# Designing a minibinder against a Spirosoma BON domain

The target is a BON domain-containing protein from Spirosoma, possibly just one domain of it.

Target sequence: MNSIPDEEQLKKNVEDRIREAILAIEPDAQVTVSVDMRTGKVVVEGADDDLVNRAIDSIPSSDSSDE

The site spans two helices, a strand and neighbouring loops, mixing hydrophobic patches with charged side chains. A 94-residue minibinder meets it with two helices of its own.

Starting binder: SQEVANVAGLAIYYKRIKREVGGRPSKYQRLFVRFVEKLARGFARRLIRFLERRARRKGSRKALRLVRRARRIRLRSSAATQEFISLTADAAQN

All structures and binding outcomes here are computed, not measured. Every edit is made in the binder, and each design is compared with the running best, initially the starting binder.

## Where the two helices meet the target

The binder's Tyr13, in helix 1, hydrogen-bonds to target Glu7 and lies against Glu7, Leu10 and Met37. Does changing tyrosine 13 to phenylalanine weaken or strengthen the association?

Result: It is predicted to weaken it greatly. The ring keeps target Leu10 and Met37 but loses Glu7, which pairs with binder Arg16 instead. Binder Phe32 also loses target Met37 and Gly40. The disturbance spreads, so the missing hydroxyl alone may not explain the drop.

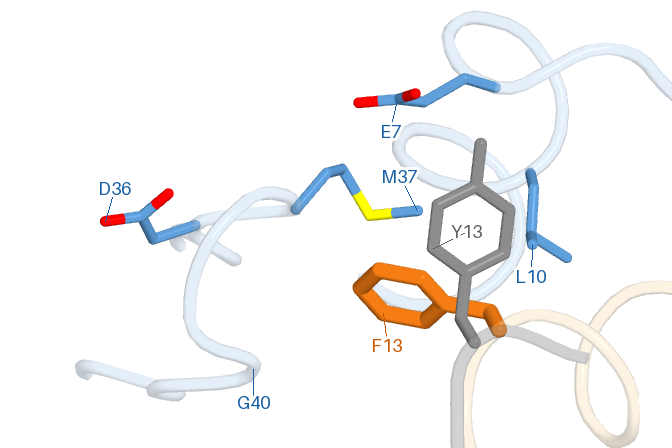
Tyrosine 13 to phenylalanine near target Glu7, Leu10 and Met37, with the old side chain gray, the new one orange and target residues blue. The close-ups each come from a single predicted structure, whose polar contacts are dashed; only those that persist from model to model count as bonds in the text.

In helix 2, binder Lys27 forms a salt bridge with target Asp49, while Ala44 has no steady contact. With lysine 27 to arginine and alanine 44 to methionine, is binding tightened or loosened?

Result: Greatly loosened, by the look of the prediction, which finds no reliable bound arrangement. Arginine keeps the charge, so the old contacts offer no obvious explanation, and neither edit can be singled out.

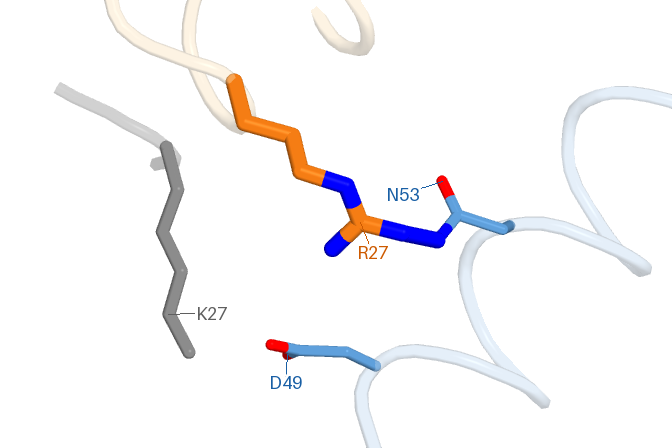
Lysine 27 to arginine, near target Asp49 and Asn53.

Binder Phe32 rests on target Met37, Gly40 and Val42, and Phe35 on Val14, Arg17, Ile18 and Ile59. How does a design with phenylalanine 32 to histidine and phenylalanine 35 to aspartate compare with the running best?

Result: It is predicted to bind more weakly. The binder shifts, bringing His32 onto target Val14 and Ile18 and pairing Asp35 with target Arg17. A salt bridge is probably poor compensation for two rings covering hydrophobic surface.

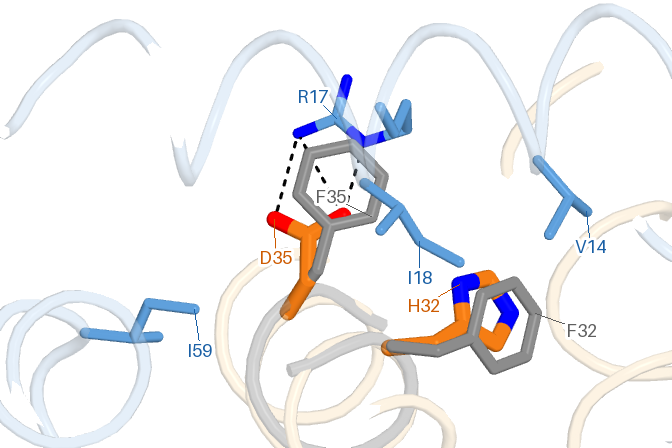
Phenylalanine 32 to histidine and phenylalanine 35 to aspartate near target Val14, Arg17, Ile18 and Ile59, with the old binder laid onto the new pose.

## Around the target's Val42 and Ile56

Binder Leu31 nestles against target Val42, Val52 and Ile56. What consequence does leucine 31 to isoleucine have?

Result: Predicted binding becomes stronger, and this design becomes the running best. Ile31 keeps the same partners, while binder Phe35 and Lys38 gain target Ile56 and Arg41 reaches target Ser61. Branching closer to the backbone may seat the helix more snugly.

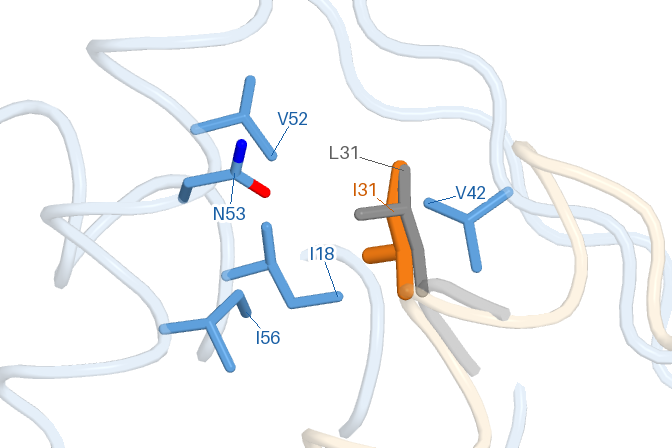
Leucine 31 to isoleucine, among target Val42, Val52 and Ile56.

Binder Arg34 lies along target Ile56, hydrogen-bonds to Asn53 and forms a salt bridge with Asp57. Does arginine 34 to histidine compromise binding?

Result: No, predicted binding is intact, and the running best stays. His34 touches target Asn53 and Ile56 and hydrogen-bonds to Asp57, which apparently serves about as well as the salt bridge.

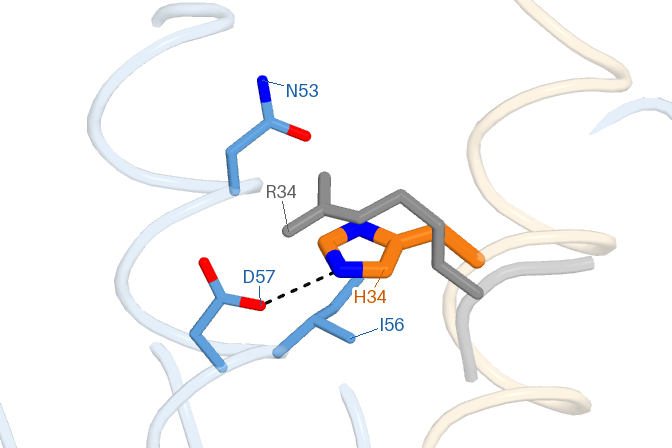
Arginine 34 to histidine, beside target Asn53, Ile56 and Asp57.

Return to binder Phe32, on target Met37, Gly40 and Val42. If the running best acquires phenylalanine 32 to tyrosine, which way does binding move?

Result: Downward, the prediction says. Tyr32 loses target Val42, and the neighbouring contacts that arrived with Ile31 disappear. This hydrophobic spot seems to accommodate a polar group poorly.

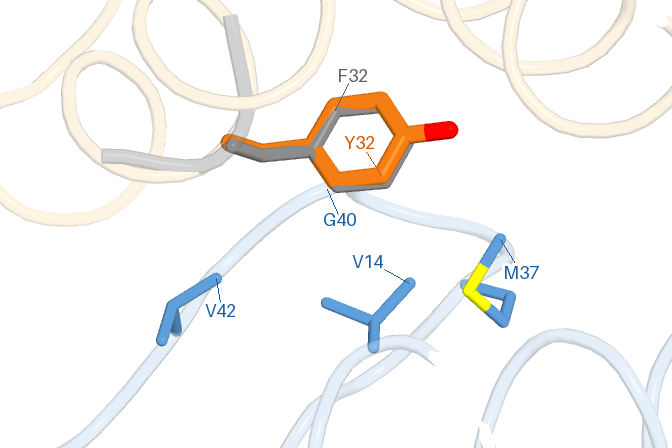
Phenylalanine 32 to tyrosine, near target Met37, Gly40 and Val42.

Binder Lys38 touches target Ile56, Asp57, Ile59 and Ser61 and hydrogen-bonds to the Asp57 backbone; Phe50 touches target Asn2 and Ile4. Do lysine 38 to valine and phenylalanine 50 to methionine weaken or strengthen the association?

Result: They are predicted to weaken it sharply, leaving no dependable pose. Valine lacks lysine's reach and amino group, and methionine lacks a flat ring; either loss could be responsible.

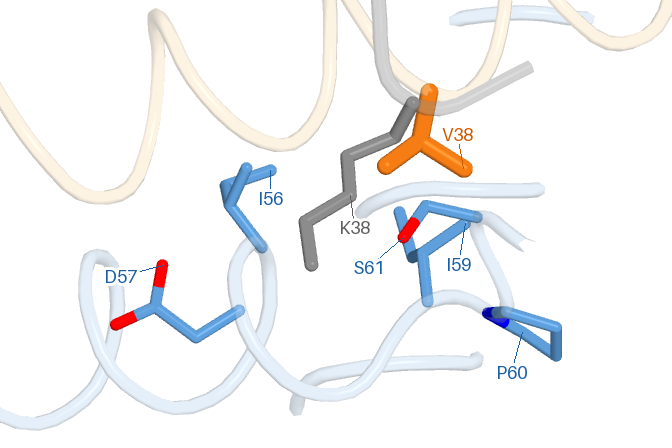
Lysine 38 to valine near target Ile56, Asp57, Ile59 and Ser61, with the variant laid onto the earlier design's pose.

Binder Tyr13 meets target Glu7, Leu10 and Met37, and Ile31 meets Val42, Val52 and Ile56. With tyrosine 13 to isoleucine and isoleucine 31 to leucine, is binding tightened or loosened?

Result: Loosened, according to the model. Ile13 loses target Leu10 and the hydrogen bond to Glu7, while Leu31 keeps its partners. Undoing the earlier gain at 31 plausibly contributes, but the two effects are not separated.

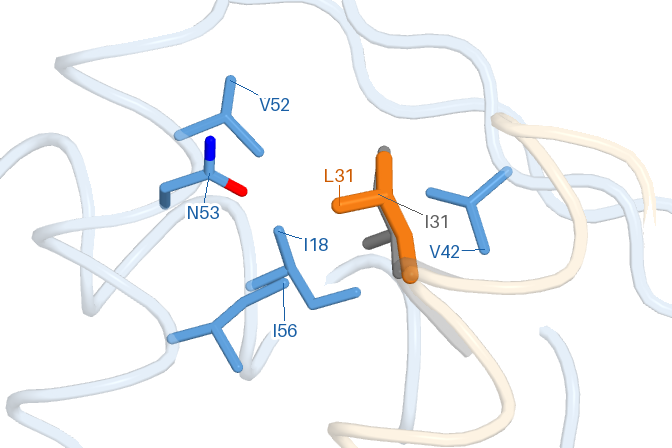
Isoleucine 31 to leucine, among target Val42, Val52 and Ile56.

## Facing the target's first helix

The binder's Leu10 presses against the target's own Leu10 and Val14. How does leucine 10 to serine compare with the running best?

Result: It is predicted to bind far more weakly, with no convincing placement on the target. Small, polar serine probably leaves this hydrophobic patch uncovered.

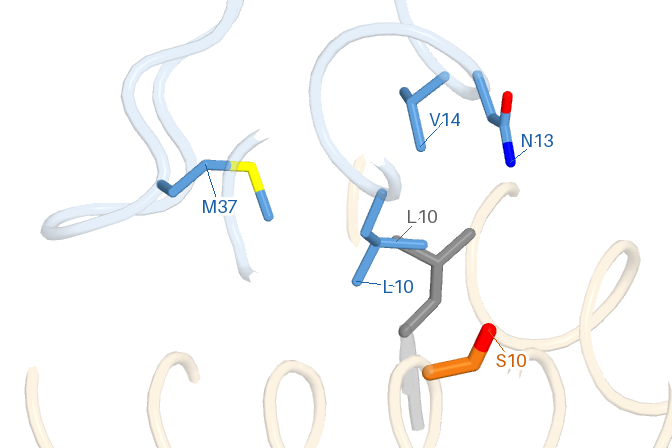
Leucine 10 to serine, facing target Leu10 and Val14.

Nearby, binder Tyr13 still covers target Glu7, Leu10 and Met37. What consequence does tyrosine 13 to methionine have?

Result: Computed binding becomes weaker. Met13 touches target Glu7 and Met37 but loses Leu10 and the hydrogen bond, and binder Arg16 again pairs with Glu7. That rearrangement accompanies the decline without clearly explaining it.

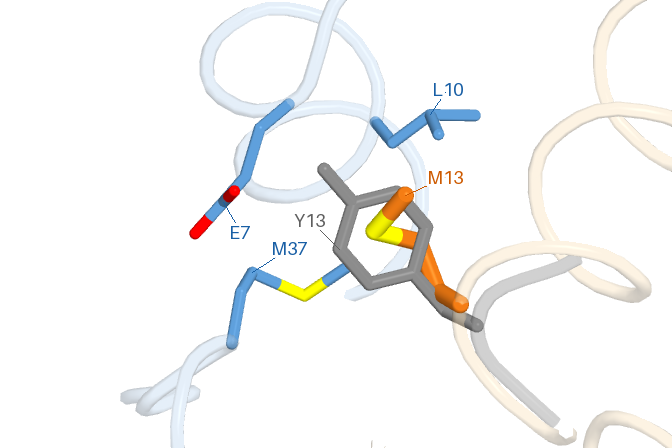
Tyrosine 13 to methionine, near target Glu7, Leu10 and Met37.

## The target's strand and the loop before it

Binder Tyr28 lies against target Lys41 and Val42, with a backbone-to-backbone hydrogen bond to Val42; binder Phe43 only grazes target Asp63. Do tyrosine 28 to glutamate and phenylalanine 43 to asparagine compromise binding?

Result: They don't; they are predicted to strengthen it, and both join Ile31 in the running best. Glu28 keeps the old contacts, Asn43 has no steady partner, and binder Asn6 gains target Leu10 and a hydrogen bond to Asn13. An acid may suit target Lys41, though no salt bridge appears, and shedding a little-used hydrophobic ring may help. Neither edit can claim the credit alone.

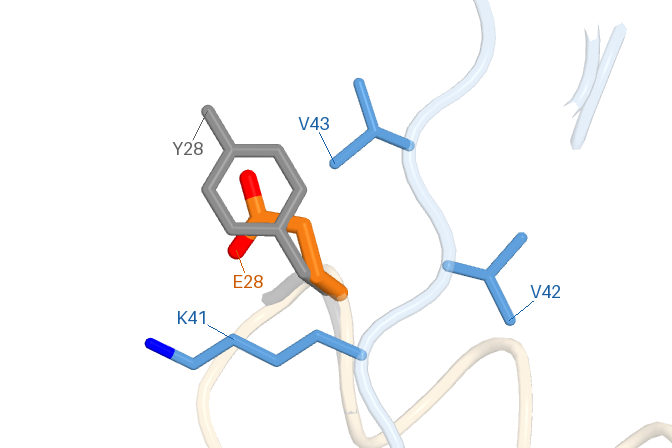
Tyrosine 28 to glutamate, along target Lys41, Val42 and Val43.

Binder Phe32 remains on target Met37, Gly40 and Val42. If the running best acquires phenylalanine 32 to histidine alone, which way does binding move?

Result: Downward, as modelled. His32 loses target Met37, and binder Leu10 loses target Val14. As with tyrosine, a more polar ring seems a poorer match than phenylalanine.

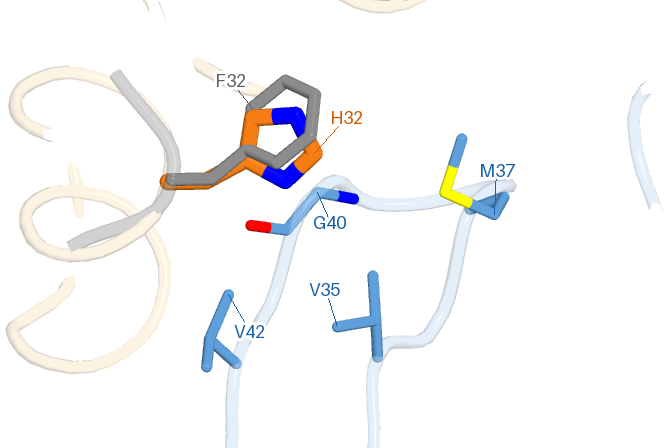
Phenylalanine 32 to histidine, near target Met37, Gly40 and Val42.

Binder Tyr13 contacts target Glu7, Leu10 and Met37, and Glu28 contacts Lys41 and Val42. Do tyrosine 13 to proline and glutamate 28 to tyrosine weaken or strengthen the association?

Result: Neither, in the prediction, so they are not kept. Tyr28 holds the same backbone bond, which needs no particular side chain. Pro13 only brushes target Met37, a surprising thing to tolerate from a helix breaker. New hydrogen bonds from binder Arg16 to the target's Met37 and Arg38 backbone may compensate.

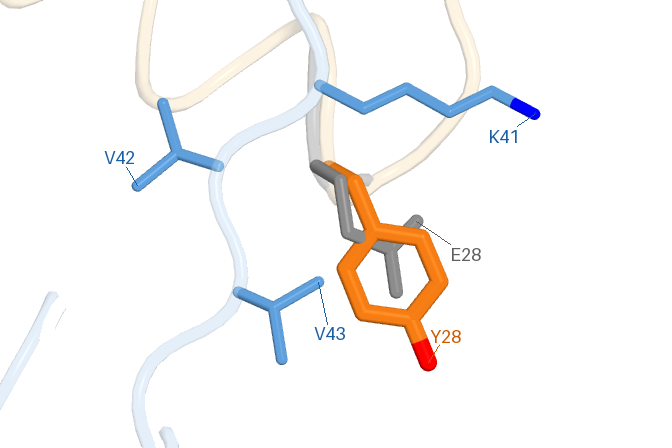
Glutamate 28 to tyrosine, along target Lys41, Val42 and Val43.

Take binder Tyr13 by itself, with its hydrogen bond to target Glu7. With tyrosine 13 to threonine, is binding tightened or loosened?

Result: Seemingly neither; the computed outcome is level and the running best stands. Thr13 touches only target Met37, and binder Arg16 makes the same two backbone bonds. The Glu7 bond therefore looks dispensable here. The earlier losses at 13 arose in different binder sequences, which may matter.

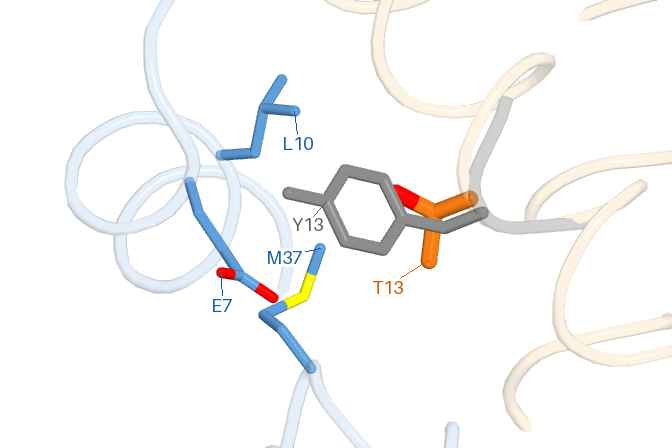
Tyrosine 13 to threonine, near target Glu7, Leu10 and Met37.

## From the target's Asp49 to its N-terminus

Binder Lys27 still forms its salt bridge with target Asp49. How does lysine 27 to glutamine compare with the running best?

Result: It is predicted to bind about equally and is set aside. Gln27 has no steady contact, suggesting that the bridge contributes little, as is common for ion pairs exposed to water.

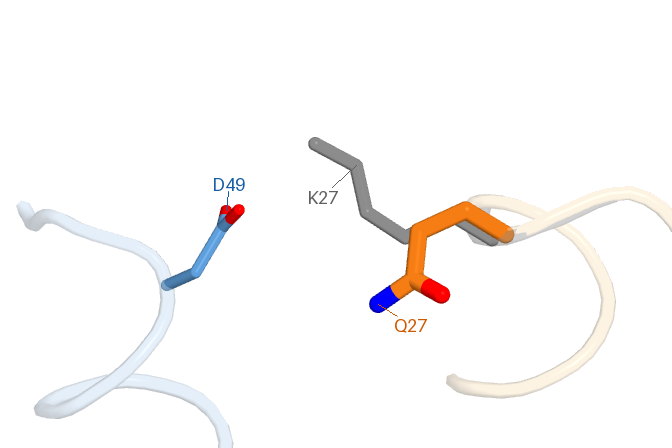
Lysine 27 to glutamine, near target Asp49.

Binder Ile17 sits against target Thr39 and Gly40, and Arg54 against target Ile4. What consequence do isoleucine 17 to leucine and arginine 54 to glutamine have?

Result: None to speak of; predicted binding is unchanged, as is the running best. Both replacements only skim their partners, so these contacts probably carry little weight.

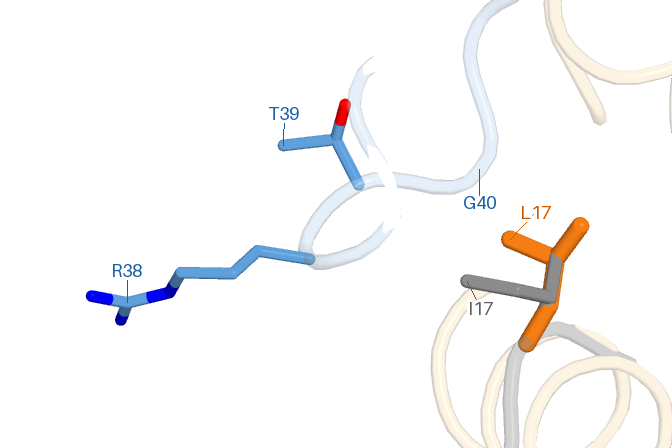
Isoleucine 17 to leucine, beside target Arg38, Thr39 and Gly40.

Consider again binder Tyr13, on target Glu7, Leu10 and Met37, and Glu28, on Lys41 and Val42. Do tyrosine 13 to lysine and glutamate 28 to tyrosine compromise binding?

Result: No, modelled binding is intact, though neither edit is retained. Lys13 keeps all three partners and forms a salt bridge with target Glu7, and binder Arg16 again bonds to the loop backbone. Even well-matched charges bring no net gain in this pairing.

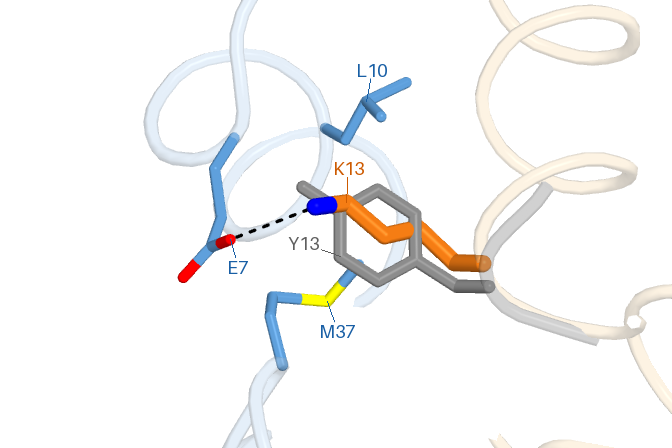
Tyrosine 13 to lysine, near target Glu7, Leu10 and Met37.

Binder Asn6 touches target Leu10 and hydrogen-bonds to Asn13; binder Arg41 touches target Ser61. If the running best acquires asparagine 6 to leucine and arginine 41 to serine, which way does binding move?

Result: Probably nowhere; the prediction stays flat and the edits are dropped. Both new residues keep the old partners, and leucine's packing may offset the lost hydrogen bond.

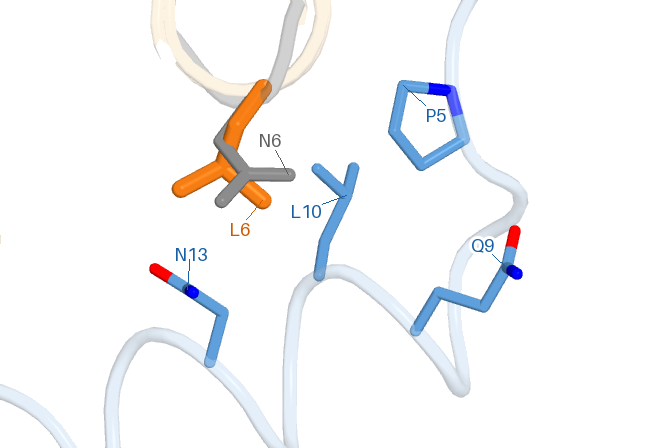
Asparagine 6 to leucine, near target Leu10 and Asn13.

Binder Arg54 leans on target Ile4, while Arg76, in a loop, has no steady contact. Do arginine 54 to lysine and arginine 76 to glutamate weaken or strengthen the association?

Result: They are predicted to do neither and are not adopted. Lys54 still touches target Ile4, presumably through a similar hydrocarbon stem, and Glu76 finds no lasting partner.

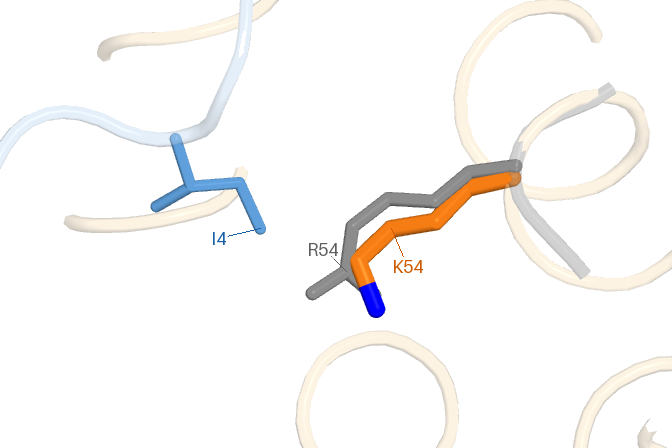
Arginine 54 to lysine, beside target Ile4.

## What this target wants

The best design overall carries leucine 31 to isoleucine, tyrosine 28 to glutamate and phenylalanine 43 to asparagine. It is predicted to bind far better than the starting binder, with a confidently modelled interface.

Final binder: SQEVANVAGLAIYYKRIKREVGGRPSKEQRIFVRFVEKLARGNARRLIRFLERRARRKGSRKALRLVRRARRIRLRSSAATQEFISLTADAAQN

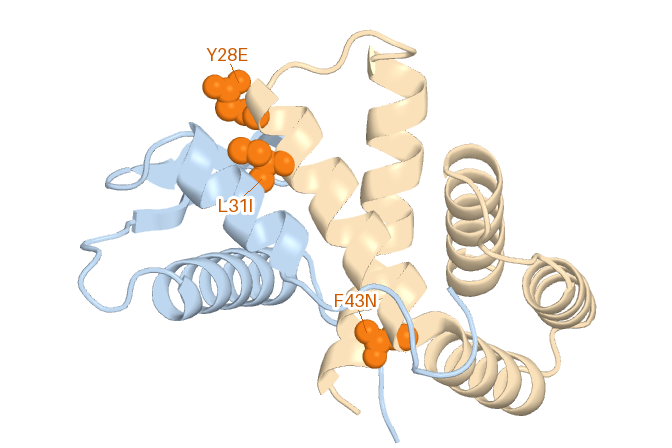
The whole final complex, with the target pale blue, the binder pale orange and side chains that differ from the start as orange spheres.

The predictions favor a hydrophobic core on the binder: leucine at 10 against target Leu10 and Val14, isoleucine at 31 against Val42, Val52 and Ile56, and phenylalanine at 32 against Met37, Gly40 and Val42. Phe35 and Lys38 touch many target residues and, like Phe50, look worth keeping, although each is changed only alongside another edit.

They also favor binder Glu28 and Asn43 as a pair, with the backbone at 28 bonded to target Val42. Position 13 seems to depend on context: tyrosine is never bettered, but threonine matches it in the improved binder. Positions 6, 17, 27, 34, 41, 54 and 76 each tolerate some substitution, and the salt bridges to target Asp49 and Asp57 appear replaceable.

Above all, the predictions argue against adding polarity to the binder's core, whether serine at 10 or histidine or tyrosine at 32.